# Reading a nanobody interface, one step at a time

The surface covered by this nanobody lay on a nuclear transport factor 2 family protein, and took in several strands, a helical stretch, neighbouring loops and the end of the chain.

Target sequence: MNDDIKAIEAATWTYLDGLYEGDVEKLASVFHPTSALTQSLDGELKVVPRENWFEAVRGRKSPKEAGLERGDHVLAIDLVGPSMALVKVKCQMPPRYFTDLLSFLKVDGKWVVAQKVFMTETGK

Starting nanobody: EVQLVESGGGLVQPGRSLTLSCAASGFTSSTNFMGWYRQAPGKQRELVAAIYGDDTYYADSVKGRFTISRDNAKNSIYLQMNSLRPEDTALYYCAAELLKTLFQYWGQGTQVTVSS

Here is the predicted structure of the unmutated complex.
């Protein structure tokens, strides 16, 4: 198995664990300081910079604290050349269900998320 | 400014019903996560019911007895609590998480007490 794919997969699960636990340190180890969470809401682009996201995570009860059931799935890891990858994941905070596209770059020898584009869905 | 105002709590006998209301302002309730949490003395605050779009969630302890609903014209959610039991006694909080900012907001809570 490619060492890059192993590293990207490990980083993806660190993100998913950090999200569930509300662990900003885990999230910071994966998301570059310049990254953001981006979605289209009612046809408008909405961008939450990493530091604003971290504030929201610190200020809420985590999914773990709320007793929510995890439903994490890594659906695809598409490695593109030596330094870029796209990872598609599903996760949940019922009744909200998310599909994330995580854009990874290899920066200074480390795979980090440069951008998360995602959508919030309904449906169990 | 985001505000959530709960009402409808009170003292009721076991087997009776109550309806809690939560009026939201500063955001649109129909396009965001909203839910009811409860906290009994000495326990962690737990999610009881939630609504997002047309989907709902219920904790196992309240399924079949509690119903969450939304009135878009009043920008409000409700919790219909039927067949109340003493273990439903708690401070009930309305909560919202805004999709735009991901930030969570809480009301002040309304007390529900179920006893003979």
């Amino acid at each position: 198995m490619n060492d890059d794919i192993k590293a990207i997969e490990a980083a993806t699960w660190t993100y998913l664990d950090g999200l569930y636990e509300g662990d900003v340190e885990k999230l910071a180890s994966v998301f570059h300081p310049t990254s953001a969470l981006t979605q289209s809401l009612d046809g408008e682009l909405k961008v939450v910079p990493r530091e604003n996201w971290f504030e929201a995570v610190r200020g809420r009860k985590s999914p773990k604290e709320a007793g929510l059931e995890r439903g994490d799935h890594v659906l695809a890891i598409d490695l593109v050349g030596p330094s870029m990858a796209l990872v598609k994941v599903k996760c949940q905070m019922p009744p909200r269900y998310f599909t994330d596209l995580l854009s990874f770059l290899k920066v200074d020898g480390k795979w980090v998320v440069a951008q998360k584009v995602f959508m919030t869905e309904t449906g169990k | 400014e985001v505000q959530l105002v709960e009402s409808g709590g009170g003292l009721v006998q076991p087997g009776r019903s109550l309806t809690l209301s939560c009026a939201a302002s500063g955001f649109t309730s129909s396009t965001n996560f909203m839910g009811w949490y409860r906290q009994a003395p000495g326990k962690q605050r737990e999610l009881v019911a939630a609504i997002y779009g047309d989907d709902t969630y219920y904790a196992d302890s309240v399924k079949g007895r509690f119903t969450i609903s939304r009135d878009n014209a009043k920008n409000s959610i409700y919790l219909q609590m039927n067949s109340l039991r003493p273990e439903d006694t708690a401070l009930y909080y309305c909560a919202a998480e805004l999709l735009k900012t991901l930030f969570q907001y809480w009301g002040q809570g309304t007390q529900v007490t179920v006893s003979s």

At the outset, the binder's CDR1 and CDR2 sat against target P94, P95 and R96, with CDR2 also reaching T120, T122 and G123. CDR3 met target R96 and extended from the strand residues Q39, L41 and K46, across the helix around W53, to R60 and K61.

Nothing was measured in a laboratory: all structures and effects on binding were predicted by a model. Each step mutated the parent sequence, meaning the best design up to that point.

## 1. E97Y

In the E97Y variant, predicted recognition of the target was far poorer than in the parent sequence. E97, in CDR3, had formed a salt bridge with target R96. Tyrosine is bulkier and uncharged, so losing that pairing was a likely cause, although the variant could not be placed reliably on the target. E97 stayed.

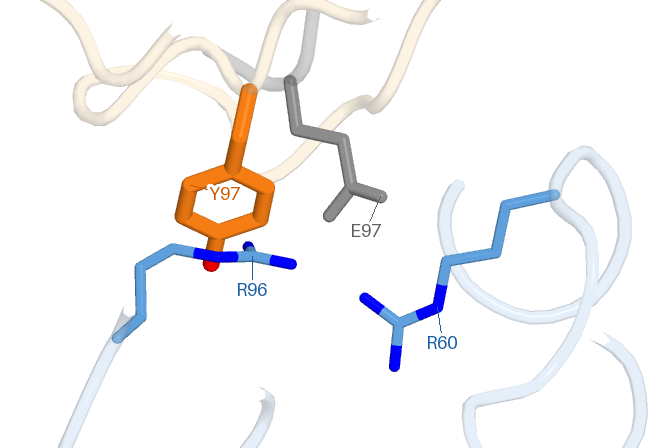
Binder E97Y beside target R60 and R96, with the old side chain gray, the new one orange and target residues blue. The close-ups each come from a single predicted structure, whose polar contacts are dashed; the description keeps to bonds found in a majority of the models.

## 2. E97Q/Q104W

E97Q/Q104W: a much worse binder, by prediction. In CDR3, E97 had paired with target R96, while Q104 lay against target R60 and hydrogen-bonded to the K61 backbone. No trustworthy arrangement emerged for the variant, which was dropped. The missing charge at 97, the large ring at 104, or both could have been responsible.

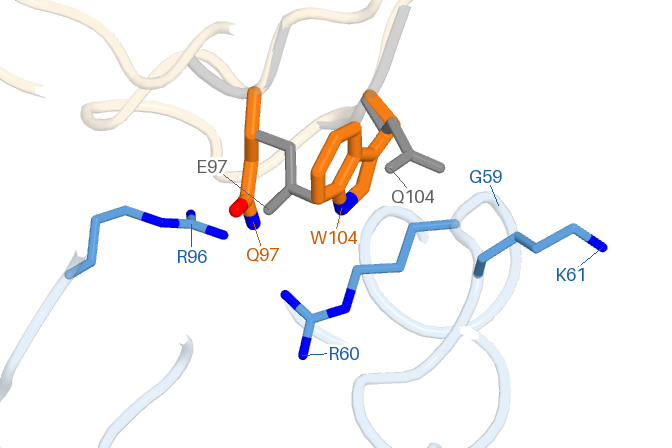
Binder E97Q/Q104W, overlaid on the earlier pose, with target G59, R60, K61 and R96.

## 3. Y57W/L99F

My read on the prediction for Y57W/L99F: probably a large loss in affinity. Y57, in CDR2, had rested on target P94 and P95. L99, in CDR3, had touched target L41 and made a backbone hydrogen bond to Q39. Both mutations added bulk, which suggested crowding, but the modelled complex was too uncertain to confirm this. Neither was kept.

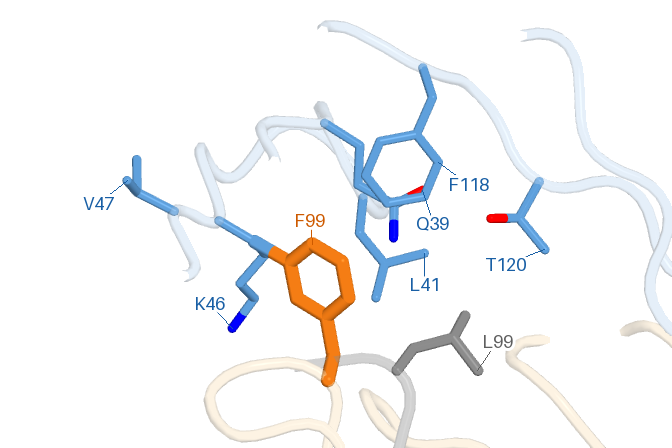
Binder L99F among target Q39, L41, K46, V47, F118 and T120.

## 4. D55T/F103L

Compared with the parent sequence, the binder carrying D55T/F103L showed a loss of predicted affinity. D55, in CDR2, had contacted target T122 and hydrogen-bonded to the G123 backbone, while F103, in CDR3, covered target E55 and A56. Threonine may have been a poor substitute for aspartate as a backbone partner, but the new contacts were unclear and the two effects inseparable. The pair was set aside.

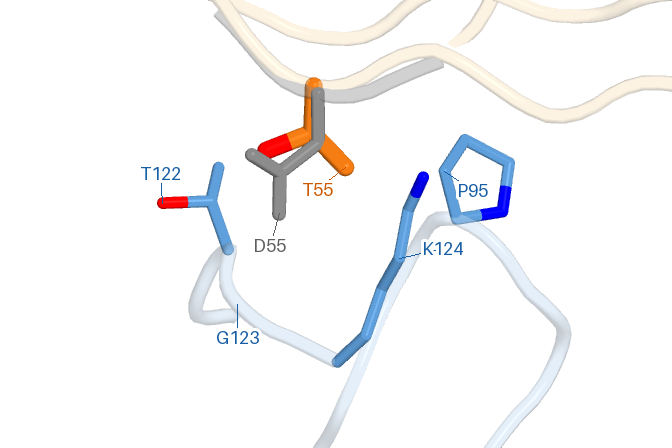
Binder D55T, overlaid on the earlier pose, with target P95, T122, G123 and K124.

## 5. F33E/L99W

In the F33E/L99W variant, computed recognition fell far below that of the parent sequence. F33, in CDR1, had laid its ring against target P95 and R96. Glutamate might look attractive near an arginine, but it gave up that nonpolar face, and tryptophan at 99 may have been too large beside target L41. The variant had no dependable binding geometry to test either idea, and was discarded.

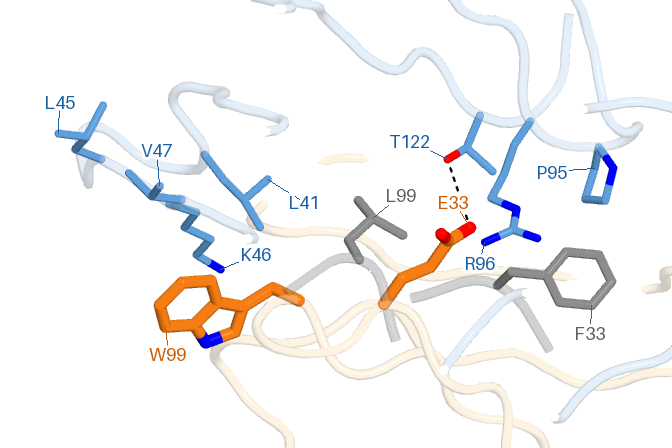
Binder F33E/L99W with target residues including L41, K46, P95 and R96.

## 6. Y57H

Y57H: a better predicted binder. Histidine in this CDR2 position lay against target P94 and P95, just as tyrosine had. Flat rings stack well on proline, and the smaller ring may have fitted this loop more comfortably, though the unchanged contacts did not explain the gain. Y57H entered the parent sequence.

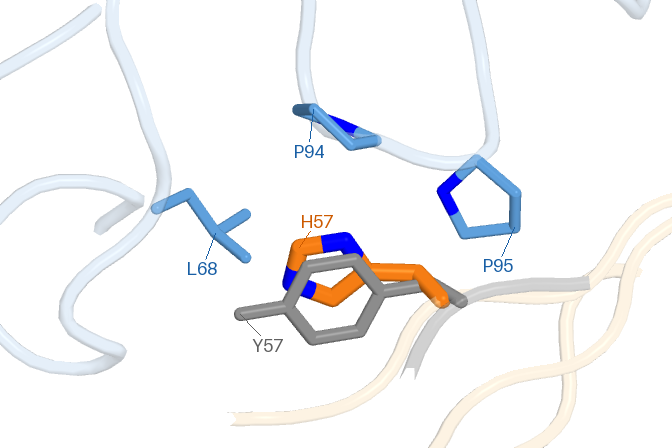
Binder Y57H beside target L68, P94 and P95.

## 7. L99S/F103K

My read on L99S/F103K: probably a large gain in affinity, as modelled. In CDR3, S99 preserved both the backbone hydrogen bond to target Q39 and the contact with L41. K103 only grazed target E55 and A56, where phenylalanine had sat closely, and binder E97 lost a salt bridge to target R60 while retaining the one to R96.

These contacts did not account for the improvement. Serine may have relieved crowding, or lysine may have suited an exposed site near the acidic target E55. Neither mutation was tried alone, and both were carried forward.

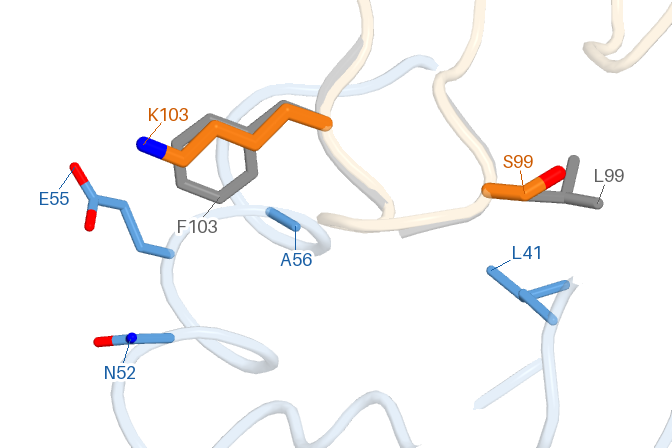
Binder L99S/F103K with target L41, N52, E55 and A56.

## 8. T101M

Relative to the parent sequence, the binder carrying T101M showed a large loss of predicted affinity. T101, in CDR3, had only brushed target V48 and A56. A light contact need not mean spare room, and the longer methionine may have disturbed the loop, though its position could not be established. Threonine was retained.

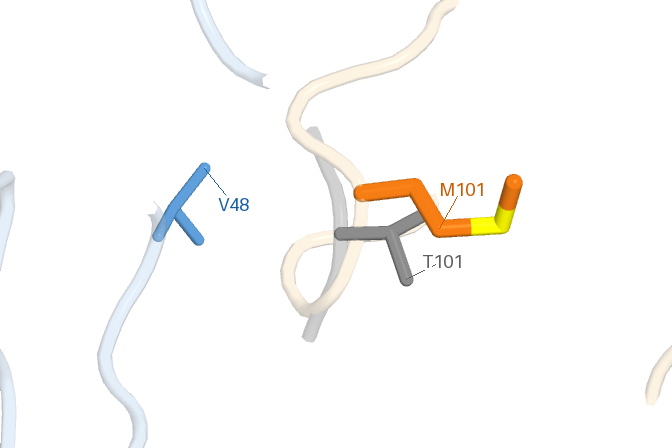
Binder T101M near target V48.

## 9. I51V

In the I51V variant, modelled recognition was much poorer than in the parent sequence. I51, in CDR2, had made only marginal contact with target P95, too little to explain the loss, and the variant's placement was uncertain. This position usually points into the nanobody's core, so removing even one carbon might have unsettled CDR2. Isoleucine stayed.

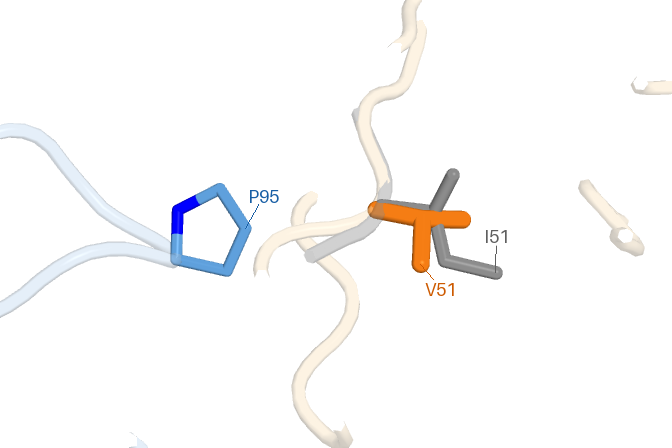
Binder I51V, overlaid on the earlier pose, near target P95.

## 10. Y52F

Y52F: essentially no change in predicted binding. Phenylalanine reproduced this CDR2 tyrosine's contacts with target R96, T120 and T122. Because the two residues differ only by a hydroxyl, the ring appeared sufficient for that packing. With no advantage from switching, the parent sequence kept Y52.

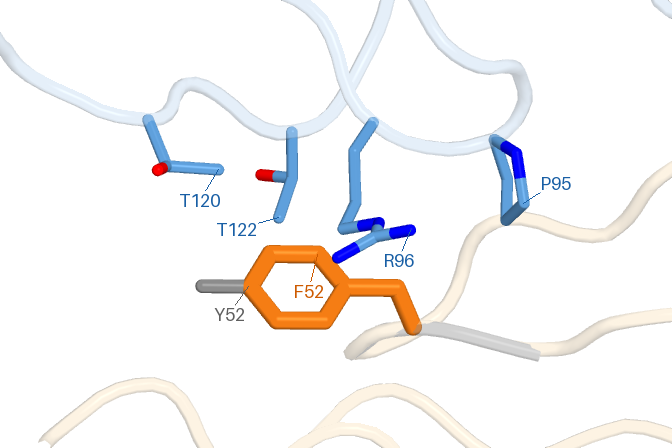
Binder Y52F with target P95, R96, T120 and T122.

## 11. G53K

My read on the modelled G53K variant: probably a gain in affinity. G53, in CDR2, had lacked any consistent target contact, whereas lysine reached target T122. Binder D55 also gained a contact with target P95. Lysine's long hydrocarbon stem plausibly supplied packing that glycine could not, and may have helped seat the loop. G53K joined the parent sequence.

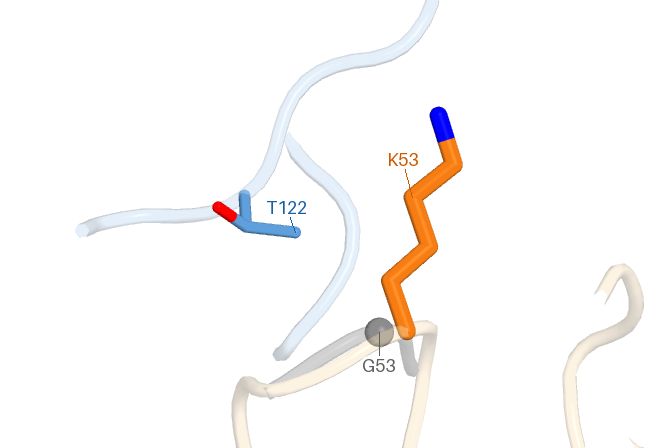
Binder G53K beside target T122.

## 12. E97Y

Against the updated parent sequence, the binder carrying E97Y showed a large loss of computed affinity. As in step 1, the mutation removed the charge that paired with target R96, and no convincing complex resulted. The intervening gains apparently had not made that salt bridge dispensable, and E97 remained.

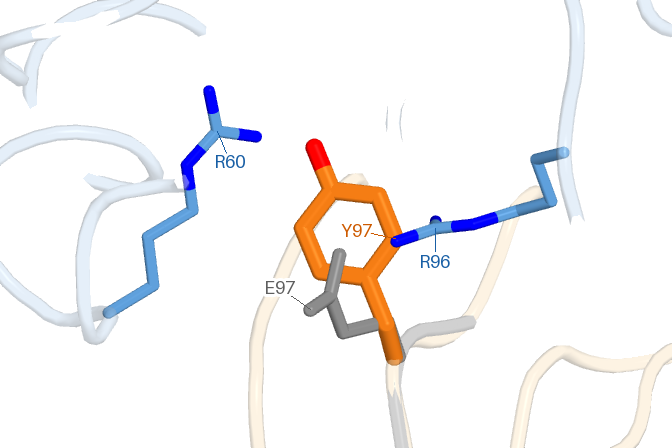
Binder E97Y, overlaid on the earlier pose, with target R60 and R96.

## 13. T101D

In the T101D variant, predicted recognition was about equal to that of the parent sequence. Aspartate skimmed target V48 and A56 as threonine had. Elsewhere in CDR3, K103 settled against target A56 while K100 lost its contact with target K46. Read alongside T101M, this suggested that the position tolerated a short polar residue better than a long nonpolar one. The mutation was not adopted.

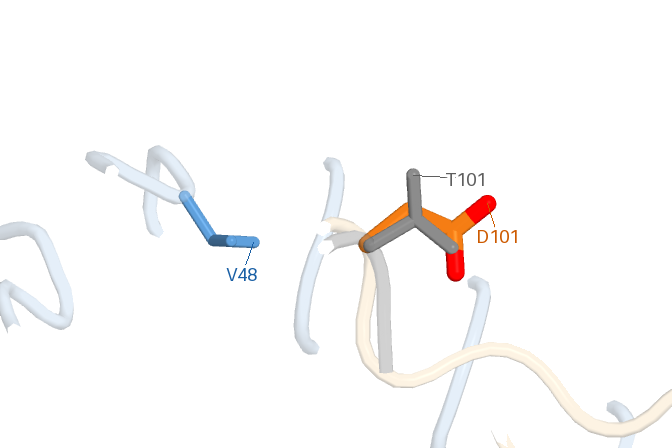
Binder T101D near target V48.

## 14. D54I

D54I: a far worse binder in the model. D54, in CDR2, had only just reached target K124, and isoleucine found no lasting partner. Its binder neighbour D55 also lost contact with target P95. Aspartate often suits tight turns, so a branched, nonpolar replacement may have distorted the loop. D54 was kept.

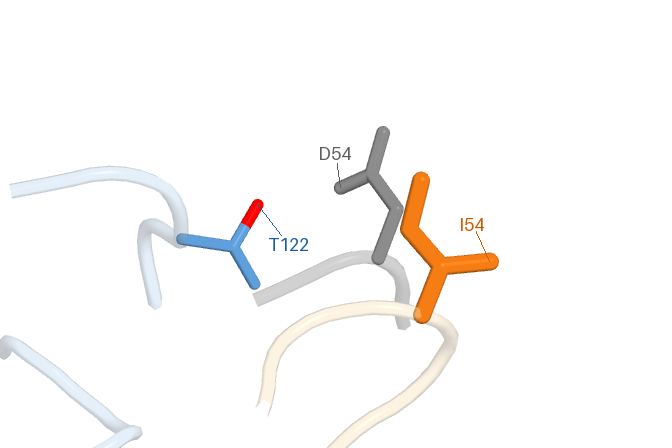
Binder D54I near target T122.

## 15. F33V/L102V

My read on F33V/L102V: probably a loss in affinity, going by the prediction. In CDR1, V33 still met target R96 but no longer reached P95, which binder Y52 now touched. In CDR3, L102 had by this stage shifted from target W53 to V48, whereas V102 lay against W53. Both mutations trimmed nonpolar side chains, and either could have loosened the fit. The parent sequence stood.

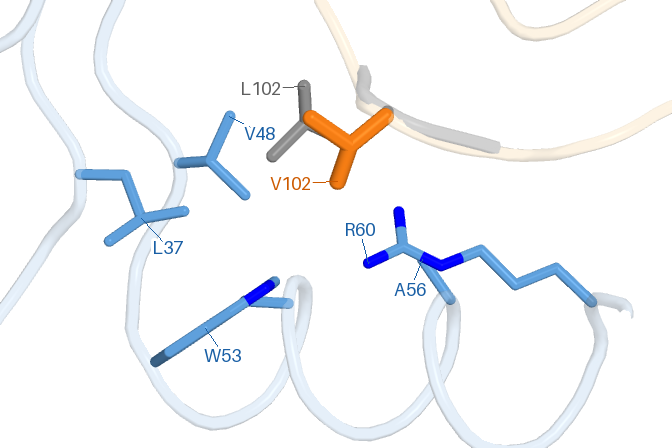
Binder L102V among target L37, V48, W53, A56 and R60.

## 16. D55T/L102I

In comparison to the parent sequence, the binder carrying D55T/L102I showed a steep loss of expected affinity. Binder D55 had touched target P95, T122 and K124 and hydrogen-bonded to the G123 backbone, and threonine maintained none of this. Isoleucine at 102 met target A56 instead of V48. The lost CDR2 contacts offered a plausible cause, consistent with step 4, but D55T was never tested alone. Both mutations were rejected.

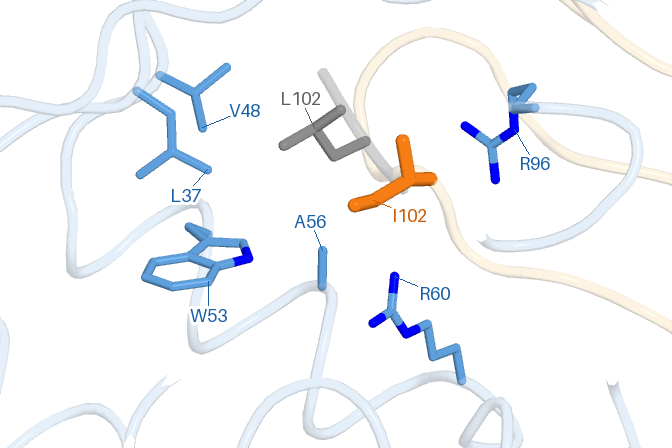
Binder L102I among target L37, V48, W53, A56, R60 and R96.

## 17. D55Q/Q104D

In the D55Q/Q104D variant, predicted recognition was far weaker than in the parent sequence. Both original residues had hydrogen-bonded to the target backbone, D55 at G123 and Q104 at K61. Such bonds depend on precise reach, and these mutations lengthened one side chain, shortened the other and changed the charge of each. Either bond might have broken, but the complex was too poorly defined to tell. The pair was left out.

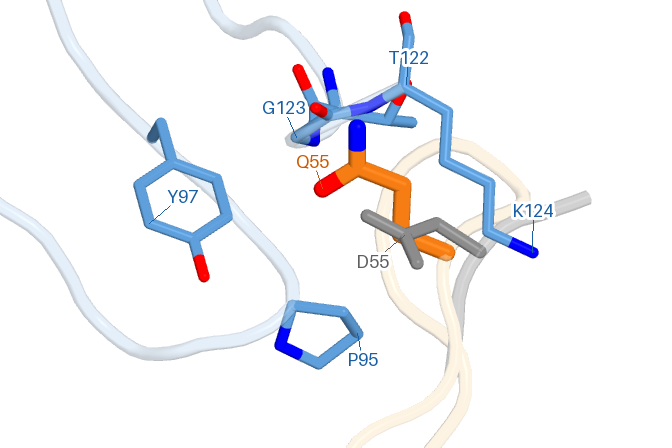
Binder D55Q, overlaid on the earlier pose, with target P95, Y97, T122, G123 and K124.

## The resulting design

The best design in the series carried G53K/Y57H/L99S/F103K. It was predicted to bind far better than the starting nanobody, with a confidently modelled interface.

Final nanobody: EVQLVESGGGLVQPGRSLTLSCAASGFTSSTNFMGWYRQAPGKQRELVAAIYKDDTHYADSVKGRFTISRDNAKNSIYLQMNSLRPEDTALYYCAAELSKTLKQYWGQGTQVTVSS

Its framework also took part. Binder Y37, R45 and W106 gathered around target K61, A50 of CDR2 remained against target P95, and framework L47 touched target A66 and L68, sharing a backbone hydrogen bond with A66.

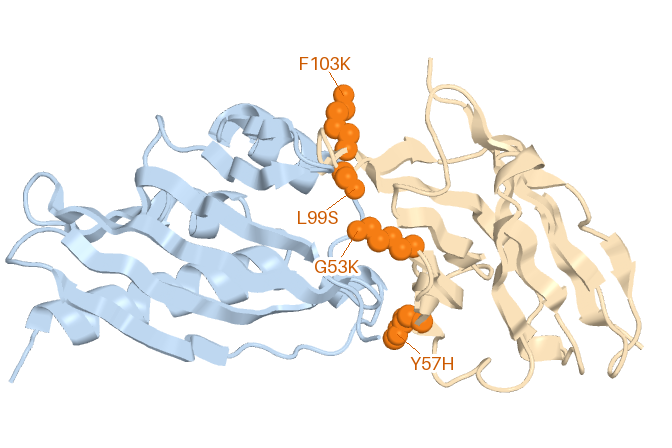
The whole final complex, with the target pale blue, the binder pale orange and the side chains of G53K/Y57H/L99S/F103K as orange spheres.

## What this target wanted from a binder

The predictions favored glutamate at binder position 97, opposite target R96, and every variant that replaced it fared much worse. Around target P94 to R96, they favored rings on the binder: histidine over tyrosine at 57, tyrosine or phenylalanine at 52 and, less certainly, phenylalanine at 33. Lysine at 53 was preferred to glycine beside target T122.

Paired mutations, which gave less direct evidence, supported keeping binder D55 and Q104 as partners for the target backbone and L102 for nonpolar packing. They also favored a small serine at 99 together with lysine at 103, while both variants with an aromatic residue at 99 did badly.

Finally, the predictions argued against treating lightly contacting binder positions as free to change. They favored isoleucine over valine at 51, aspartate over isoleucine at 54, and a short polar side chain over methionine at 101.